Side-chain swaps in a minibinder against a plant BAR domain

The target is a BAR domain-containing protein from Mesangiospermae.

Target sequence: MQGGMMFARLDDSPMFRQQIQAFEEDAETLRDKCLKFYKGCRKYTEGLGEAYDKNIAFASSLETFGGGHNDPVAVSFGGPDMVQFAIALREIGTYKEVLRSQVEQILNDRLLHMASIDHQNGRSSEAF

Starting binder sequence: MLEEAERRYREAERRDREAEERFLRSDRRVKEEARRLRRLGGSASDEDLDRAERVYRDFFSDLRAFIFALRDYLEEERRLREARRRQ

Co-folded model of the target and the binder:
């Protein structure tokens, strides 16, 4: 924890005023970047979850419509092909969950690391 | 099971909003504190500098808490979706 070292006690000097301005600018930059990433991360992750749910629901509908191999009506409408398509939709859903997991990993690795380093370094603000 | 997941999701969402509000308040305090120190200039006392340090410390603490709350919210949202799929 870096305490007591953020500001040097100087008379009303250009150096002291520069220190104050740098801290304000670093905090403003960090706030803006964090809020934009937070909102984007939340929206994107929720969208992946919704897309996954819809993929599974659609796959289930295709499997129901397609019937089994023993249903001649389903075979006439291309039921086995619909079942194969449903399998692909479920596979795509799996990849969307991997993407969601990677977004959550980025949140843990980048944002938390940056917040810790910025406090320890004082005014260092890195891009996400 | 679904009712519990819904309850946990609503609680995580509430905590995430509260952490965001606290972070935004501490961000405003950083700006106000910077203005105050610029007005004081070389007349700032050791107590004035200690106050500024606390304001910056609280800003980073609130930022960290906000990030943790987001993570918890996303986890509970995922668990709620899983519970709904099992219904």
């Amino acid at each position: 924890m870096q305490g007591g070292m953020m500001f040097a006690r100087l008379d009303d000097s250009p150096m002291f005023r520069q220190q104050i301005q740098a801290f304000e600018e670093d905090a403003e930059t960090l706030r803006d970047k964090c809020l934009k990433f937070y909102k984007g991360c939340r929206k994107y992750t929720e969208g992946l979850g919704e897309a996954y749910d819809k993929n599974i629901a659609f796959a289930s509908s295709l499997e129901t419509f397609g019937g089994g191999h023993n249903d001649p009506v389903a075979v006439s409408f291309g039921g086995p092909d619909m079942v194969q398509f449903a399998i692909a939709l479920r596979e795509i859903g799996t990849y969307k969950e991997v993407l969601r997991s990677q977004v959550e990993q980025i949140l843990n690795d980048r944002l938390l690391h940056m917040a810790s380093i910025d406090h320890q370094n004082g005014r260092s603000s890195e891009a996400f | 099971m679904l009712e519990e997941a819904e309850r946990r999701y609503r609680e995580a969402e509430r905590r995430d909003r509260e952490a965001e509000e606290r972070f935004l308040r501490s961000d405003r305090r950083v700006k106000e504190e910077a203005r105050r120190l610029r007005r004081l200039g070389g007349s700032a006392s050791d107590e004035d500098l200690d106050r500024a340090e606390r304001v910056y410390r609280d800003f980073f603490s609130d930022l960290r808490a906000f990030i943790f709350a987001l993570r918890d919210y996303l986890e509970e949202e995922r668990r709620l979706r899983e519970a709904r799929r099992r219904q």

Every structure and every change in binding described here is a computed prediction, not a measurement.

1. The first variant carries R85W, near the end of the binder's second helix. R85 rests against target Y52 and forms a salt bridge with target D53. The swap is predicted to be deleterious, and the parent sequence is kept. The tryptophan variant cannot be placed on the target with confidence. An indole ring offers surface but no charge, so the lost pairing with D53 is a likely cause.

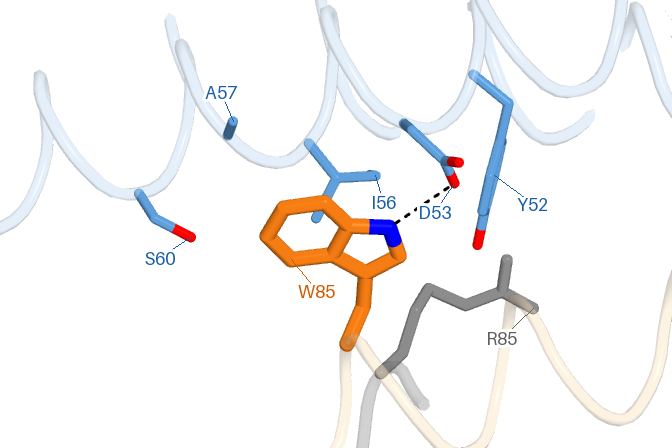
R85W beside target Y52, D53 and I56, with the old side chain gray, the new one orange and target residues blue. Dashes in these pictures mark polar contacts in a single prediction; a bond that most other predictions lack is treated as absent in the text.

2. K31N and F68Q are made together. In the binder's first helix, K31 pairs with target E28 while lying near the like-charged target R31; in the second, F68 leans on target L112. The variant comes out far behind in the prediction and is dropped. Its position on the target is uncertain. Losing either a salt bridge or a hydrophobic contact could be responsible, and the two cannot be separated.

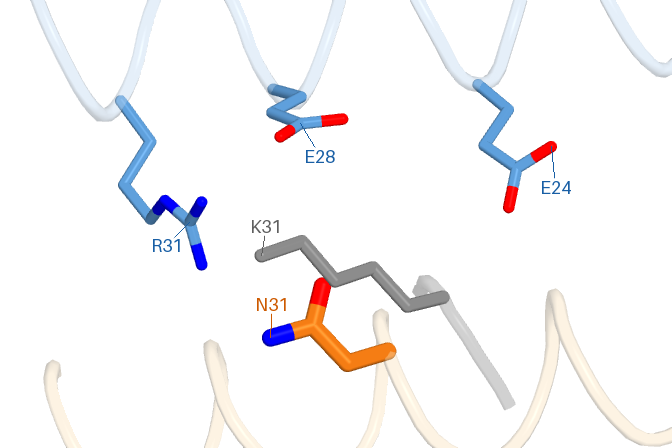
K31N near target E24, E28 and R31.

3. Next, R38A is combined with R85W. Binder R38 lies against target I20 and forms a salt bridge with E24, while R85 meets target Y52 and D53. The pair is predicted to be very harmful, and neither swap is retained. No reliable complex emerges. The setback exceeds that of R85W alone, suggesting that alanine adds a cost by giving up both the reach and the charge of R38.

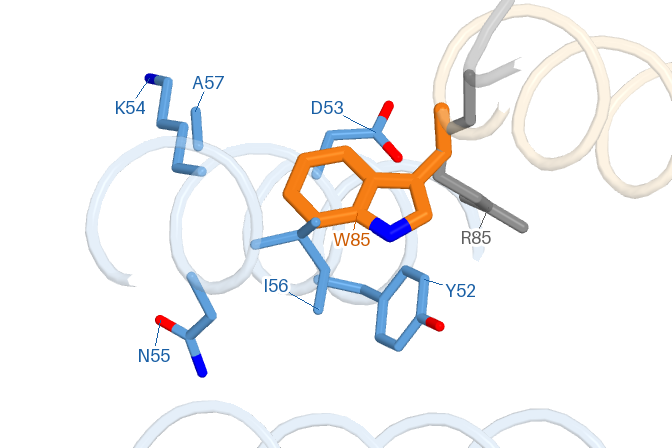
R85W, overlaid on the parent's pose, near target Y52, D53 and I56.

4. F59L replaces a phenylalanine in the second helix that touches target A27. This swap is predicted to be beneficial and enters the parent sequence. Leucine keeps the contact, and the first helix gains others: binder L24 with target R31, binder V30 with target A27, and binder E33 with target F23. The smaller side chain may let the neighboring helix settle closer to the target.

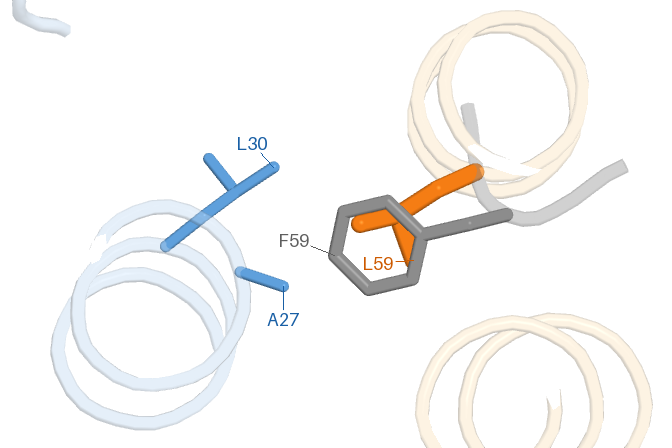
F59L beside target A27 and L30.

5. R71Y alters a second-helix arginine that lies against target N108 and hydrogen-bonds to it. The prediction puts this variant far behind, so R71 stays. With no dependable placement, the new contacts are unknown. A rigid phenol ring probably cannot reproduce the hydrogen bond made by the long, flexible arginine.

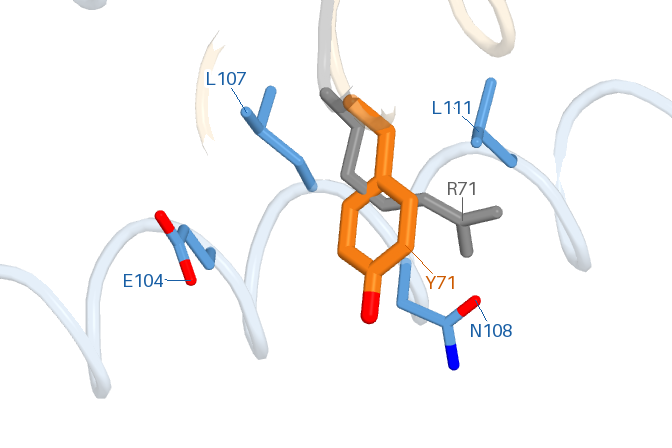
R71Y among target E104, L107, N108 and L111.

6. This variant pairs S45D with L59Y. Binder S45, in the loop between the helices, only grazes target R9, and L59 touches target A27. Together the swaps are predicted to be strongly deleterious and are discarded. The binding arrangement becomes uncertain. Tyrosine restores bulk at position 59 and adds a polar group, which may be the trouble, but this variant cannot rule out the aspartate.

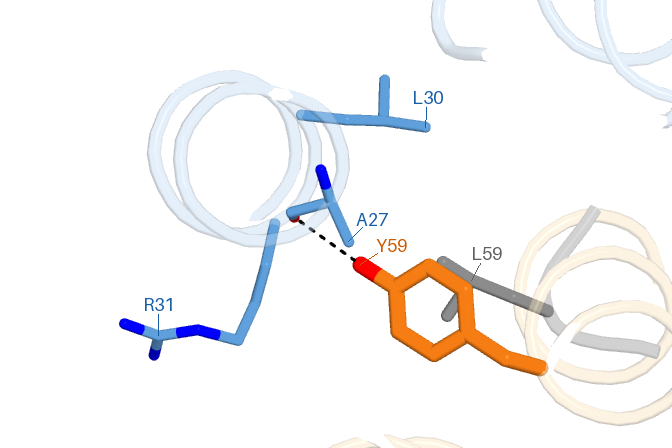
L59Y near target A27, L30 and R31.

7. S45R is tested with Y56L. Binder S45 makes only glancing contact with target R9, whereas Y56, in the second helix, lies against target M6, F23 and D26. The variant falls far behind in the prediction, leaving the parent sequence unchanged. It has no well-defined position on the target. Arginine could repel R9, or leucine could cover less surface than the ring, and neither effect is isolated.

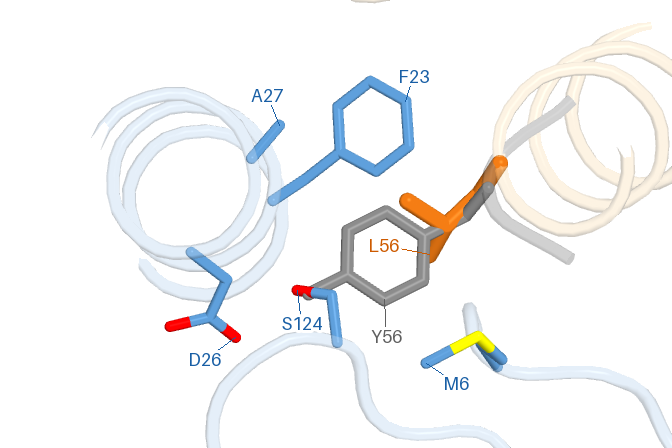
Y56L near target M6, F23, D26 and A27.

8. D27E lengthens an acidic side chain in the first helix. Binder D27 forms a salt bridge with target R31 and sits near the like-charged target E28. The swap comes out ahead in the prediction and is carried forward. Glutamate retains the salt bridge and also packs against target A27 and E28. Binder F23 gains target C34 and binder K31 gains target E24, although binder A52 loses target F7. The extra methylene plausibly improves packing while preserving the charge pair.

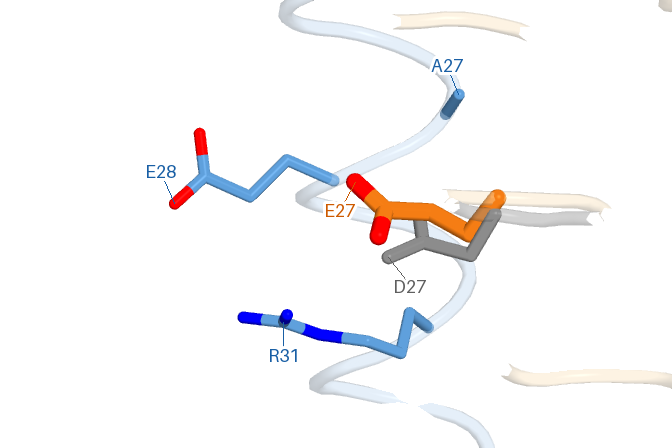
D27E beside target A27, E28 and R31.

9. A44P and R64N change the loop and the second helix, respectively. Binder A44 brushes target R9 and F16, while R64 touches target M114 and pairs with D118. The combination is predicted to be neutral and is not adopted. Proline packs against target F16, which also gains binder L37 and loses binder L49. Asparagine gives up the salt bridge and only skims target L111 and M114. The swaps may offset each other, or both may matter little.

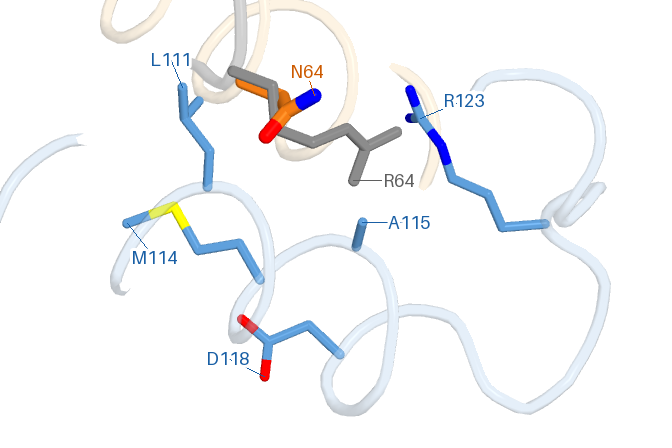
R64N near target L111, M114 and D118.

10. L59Y is now made alone, at a point where binder L59 touches target A27 and L30. It is predicted to be very harmful, and leucine remains. No trustworthy complex is obtained. This small hydrophobic patch seems to suit leucine, tolerate phenylalanine and lack room or a partner for tyrosine's hydroxyl. L59Y may therefore be enough to explain variant 6.

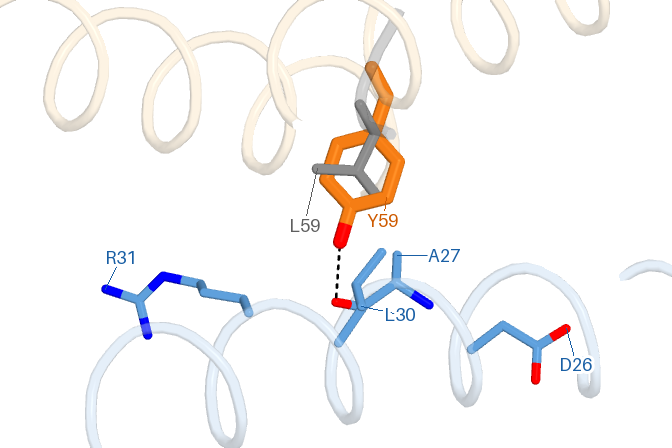
L59Y near target D26, A27, L30 and R31.

11. E53R reverses a charge early in the second helix. Binder E53 lies against target M5 and M6 and hydrogen-bonds to the backbone of M6 and F7. The swap is predicted to be harmless but no improvement, so E53 is kept. Arginine retains the packing and backbone bond with M6, and binder A52 regains target F7. Either charge seems acceptable, perhaps because the partners are uncharged groups in a loop.

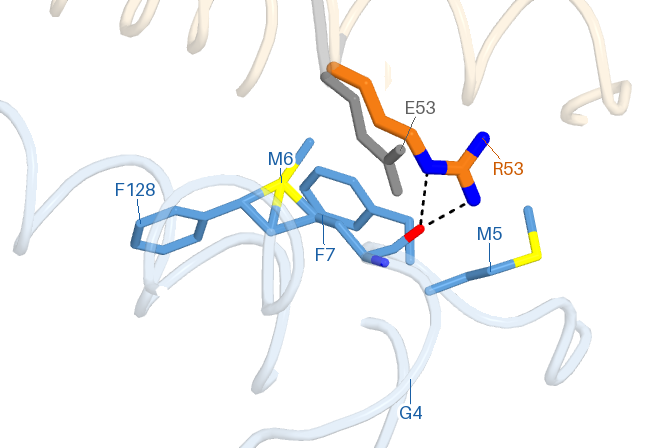
E53R beside target M5, M6 and F7.

12. R85M replaces the binder arginine that touches target Y52 and pairs with D53. This variant comes out behind in the prediction and is set aside. Methionine packs against target D53 and I56 but cannot form a salt bridge. As with tryptophan, nonpolar surface apparently does not make up for the missing charge.

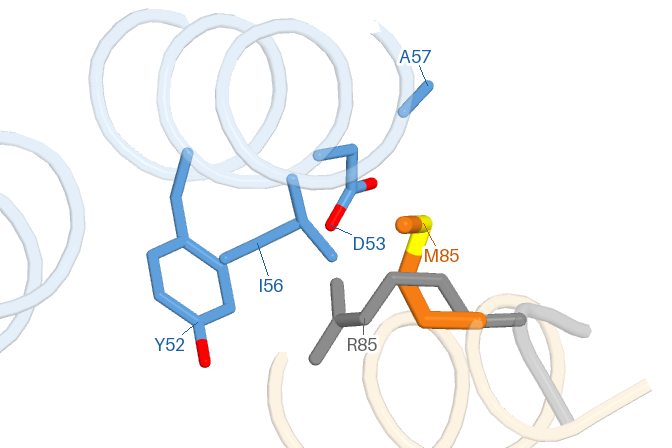
R85M beside target Y52, D53 and I56.

13. Y56F and I67L both lie in the second helix. Binder Y56 touches target M6, F23 and R123, and I67 touches target L111. The pair is predicted to be helpful, and both swaps join the parent sequence. F56 contacts target M6, F23, D26, A27 and L30, while L67 reaches target C34, F37, L111 and M114. Binder F60, F66 and L70 gain target M114, C34 and R42, respectively, though binder L59 and F60 lose target L30. Removing a hydroxyl and shifting a branch point probably improve the hydrophobic fit, but neither swap can be credited alone.

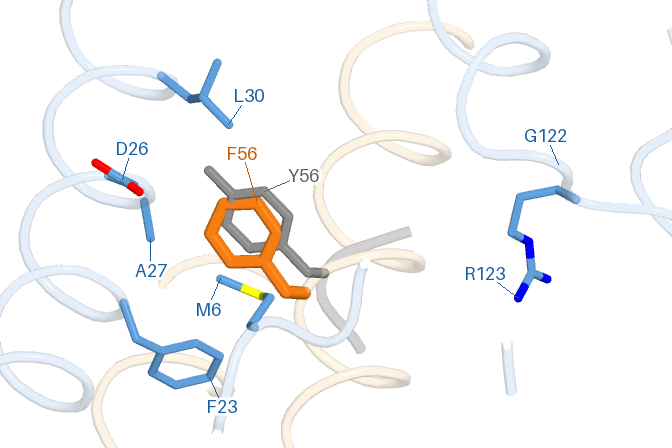
Y56F among target M6, F23, D26, A27 and L30.

14. R81K exchanges one basic residue for another late in the second helix. Binder R81 lies along target G49, E50 and D53, forming a salt bridge with D53 despite the nearby target R100. The swap is predicted to be strongly deleterious, and R81 is retained. Lysine makes only faint contact with G49. Binder Y73 also loses its hydrogen bond to target E46, and binder L67 loses target C34. Charge alone appears insufficient here; arginine's reach and broad guanidinium group probably matter too.

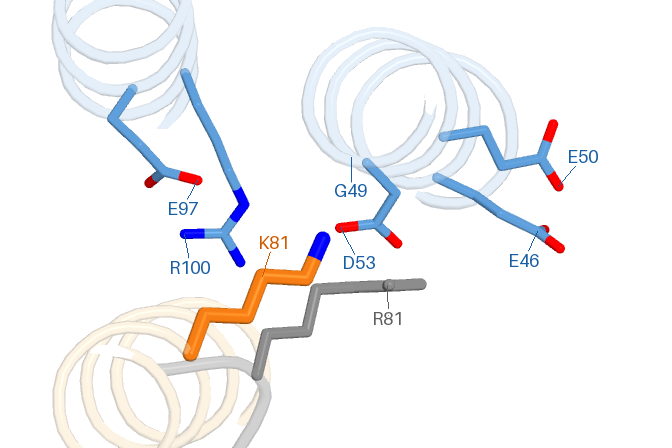
R81K near target G49, E50, D53 and R100.

15. E33M removes a charge from the first helix, where binder E33 touches target F23. The prediction is neutral, and the parent sequence stands. Methionine keeps the same contact. Binder A52 gains target F7 and binder F56 gains target M1, while binder F60 loses target M114. Both side chains may simply offer their methylene groups to the ring of F23.

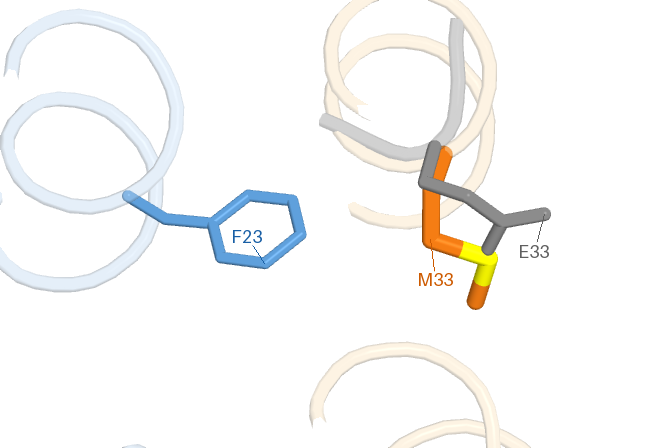
E33M beside target F23.

16. R85T puts a short, branched residue in place of the binder arginine that meets target Y52 and D53. It comes out far behind in the prediction and is not kept. The variant cannot be reliably positioned. Like tryptophan and methionine, threonine lacks the charge, and its shorter reach and weak helix preference may explain the larger penalty.

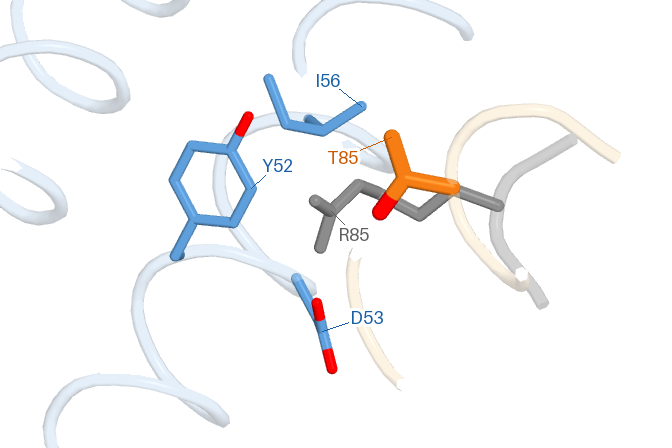
R85T near target Y52, D53 and I56.

The best design carries D27E, Y56F, F59L and I67L. It comes out far ahead of the starting binder in the prediction, with a confidently modelled interface.

Final binder sequence: MLEEAERRYREAERRDREAEERFLRSERRVKEEARRLRRLGGSASDEDLDRAERVFRDLFSDLRAFLFALRDYLEEERRLREARRRQ

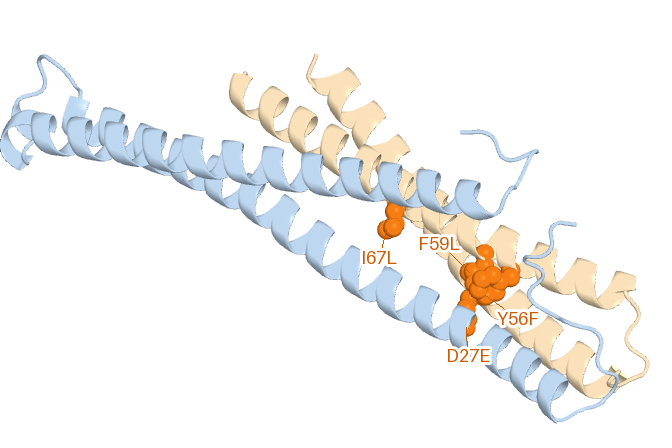
The final complex, with the target pale blue, the binder pale orange and the side chains that differ from the start as orange spheres.

Against this target, the predictions favor a closely fitted hydrophobic center. Binder F56, L59, L63, F66, L67 and L70 cover a strip that includes target F23, A27, L30, C34, F37, Y38, L111 and M114. Leucine suits position 59, where tyrosine is best avoided. Phenylalanine at 56 and leucine at 67 are favored as a pair.

Around that center, the predictions favor long charged side chains: glutamate at binder position 27 against target R31, arginine at 71 for target N108, and arginines at 81 and 85 for target D53. The pairing of binder R38 with target E24 also appears worth keeping. Uncharged residues at 85, tyrosine at 71 and even lysine at 81 are predicted to weaken binding. Binder positions 33 and 53 look more permissive, as do 44 and 64 when changed together.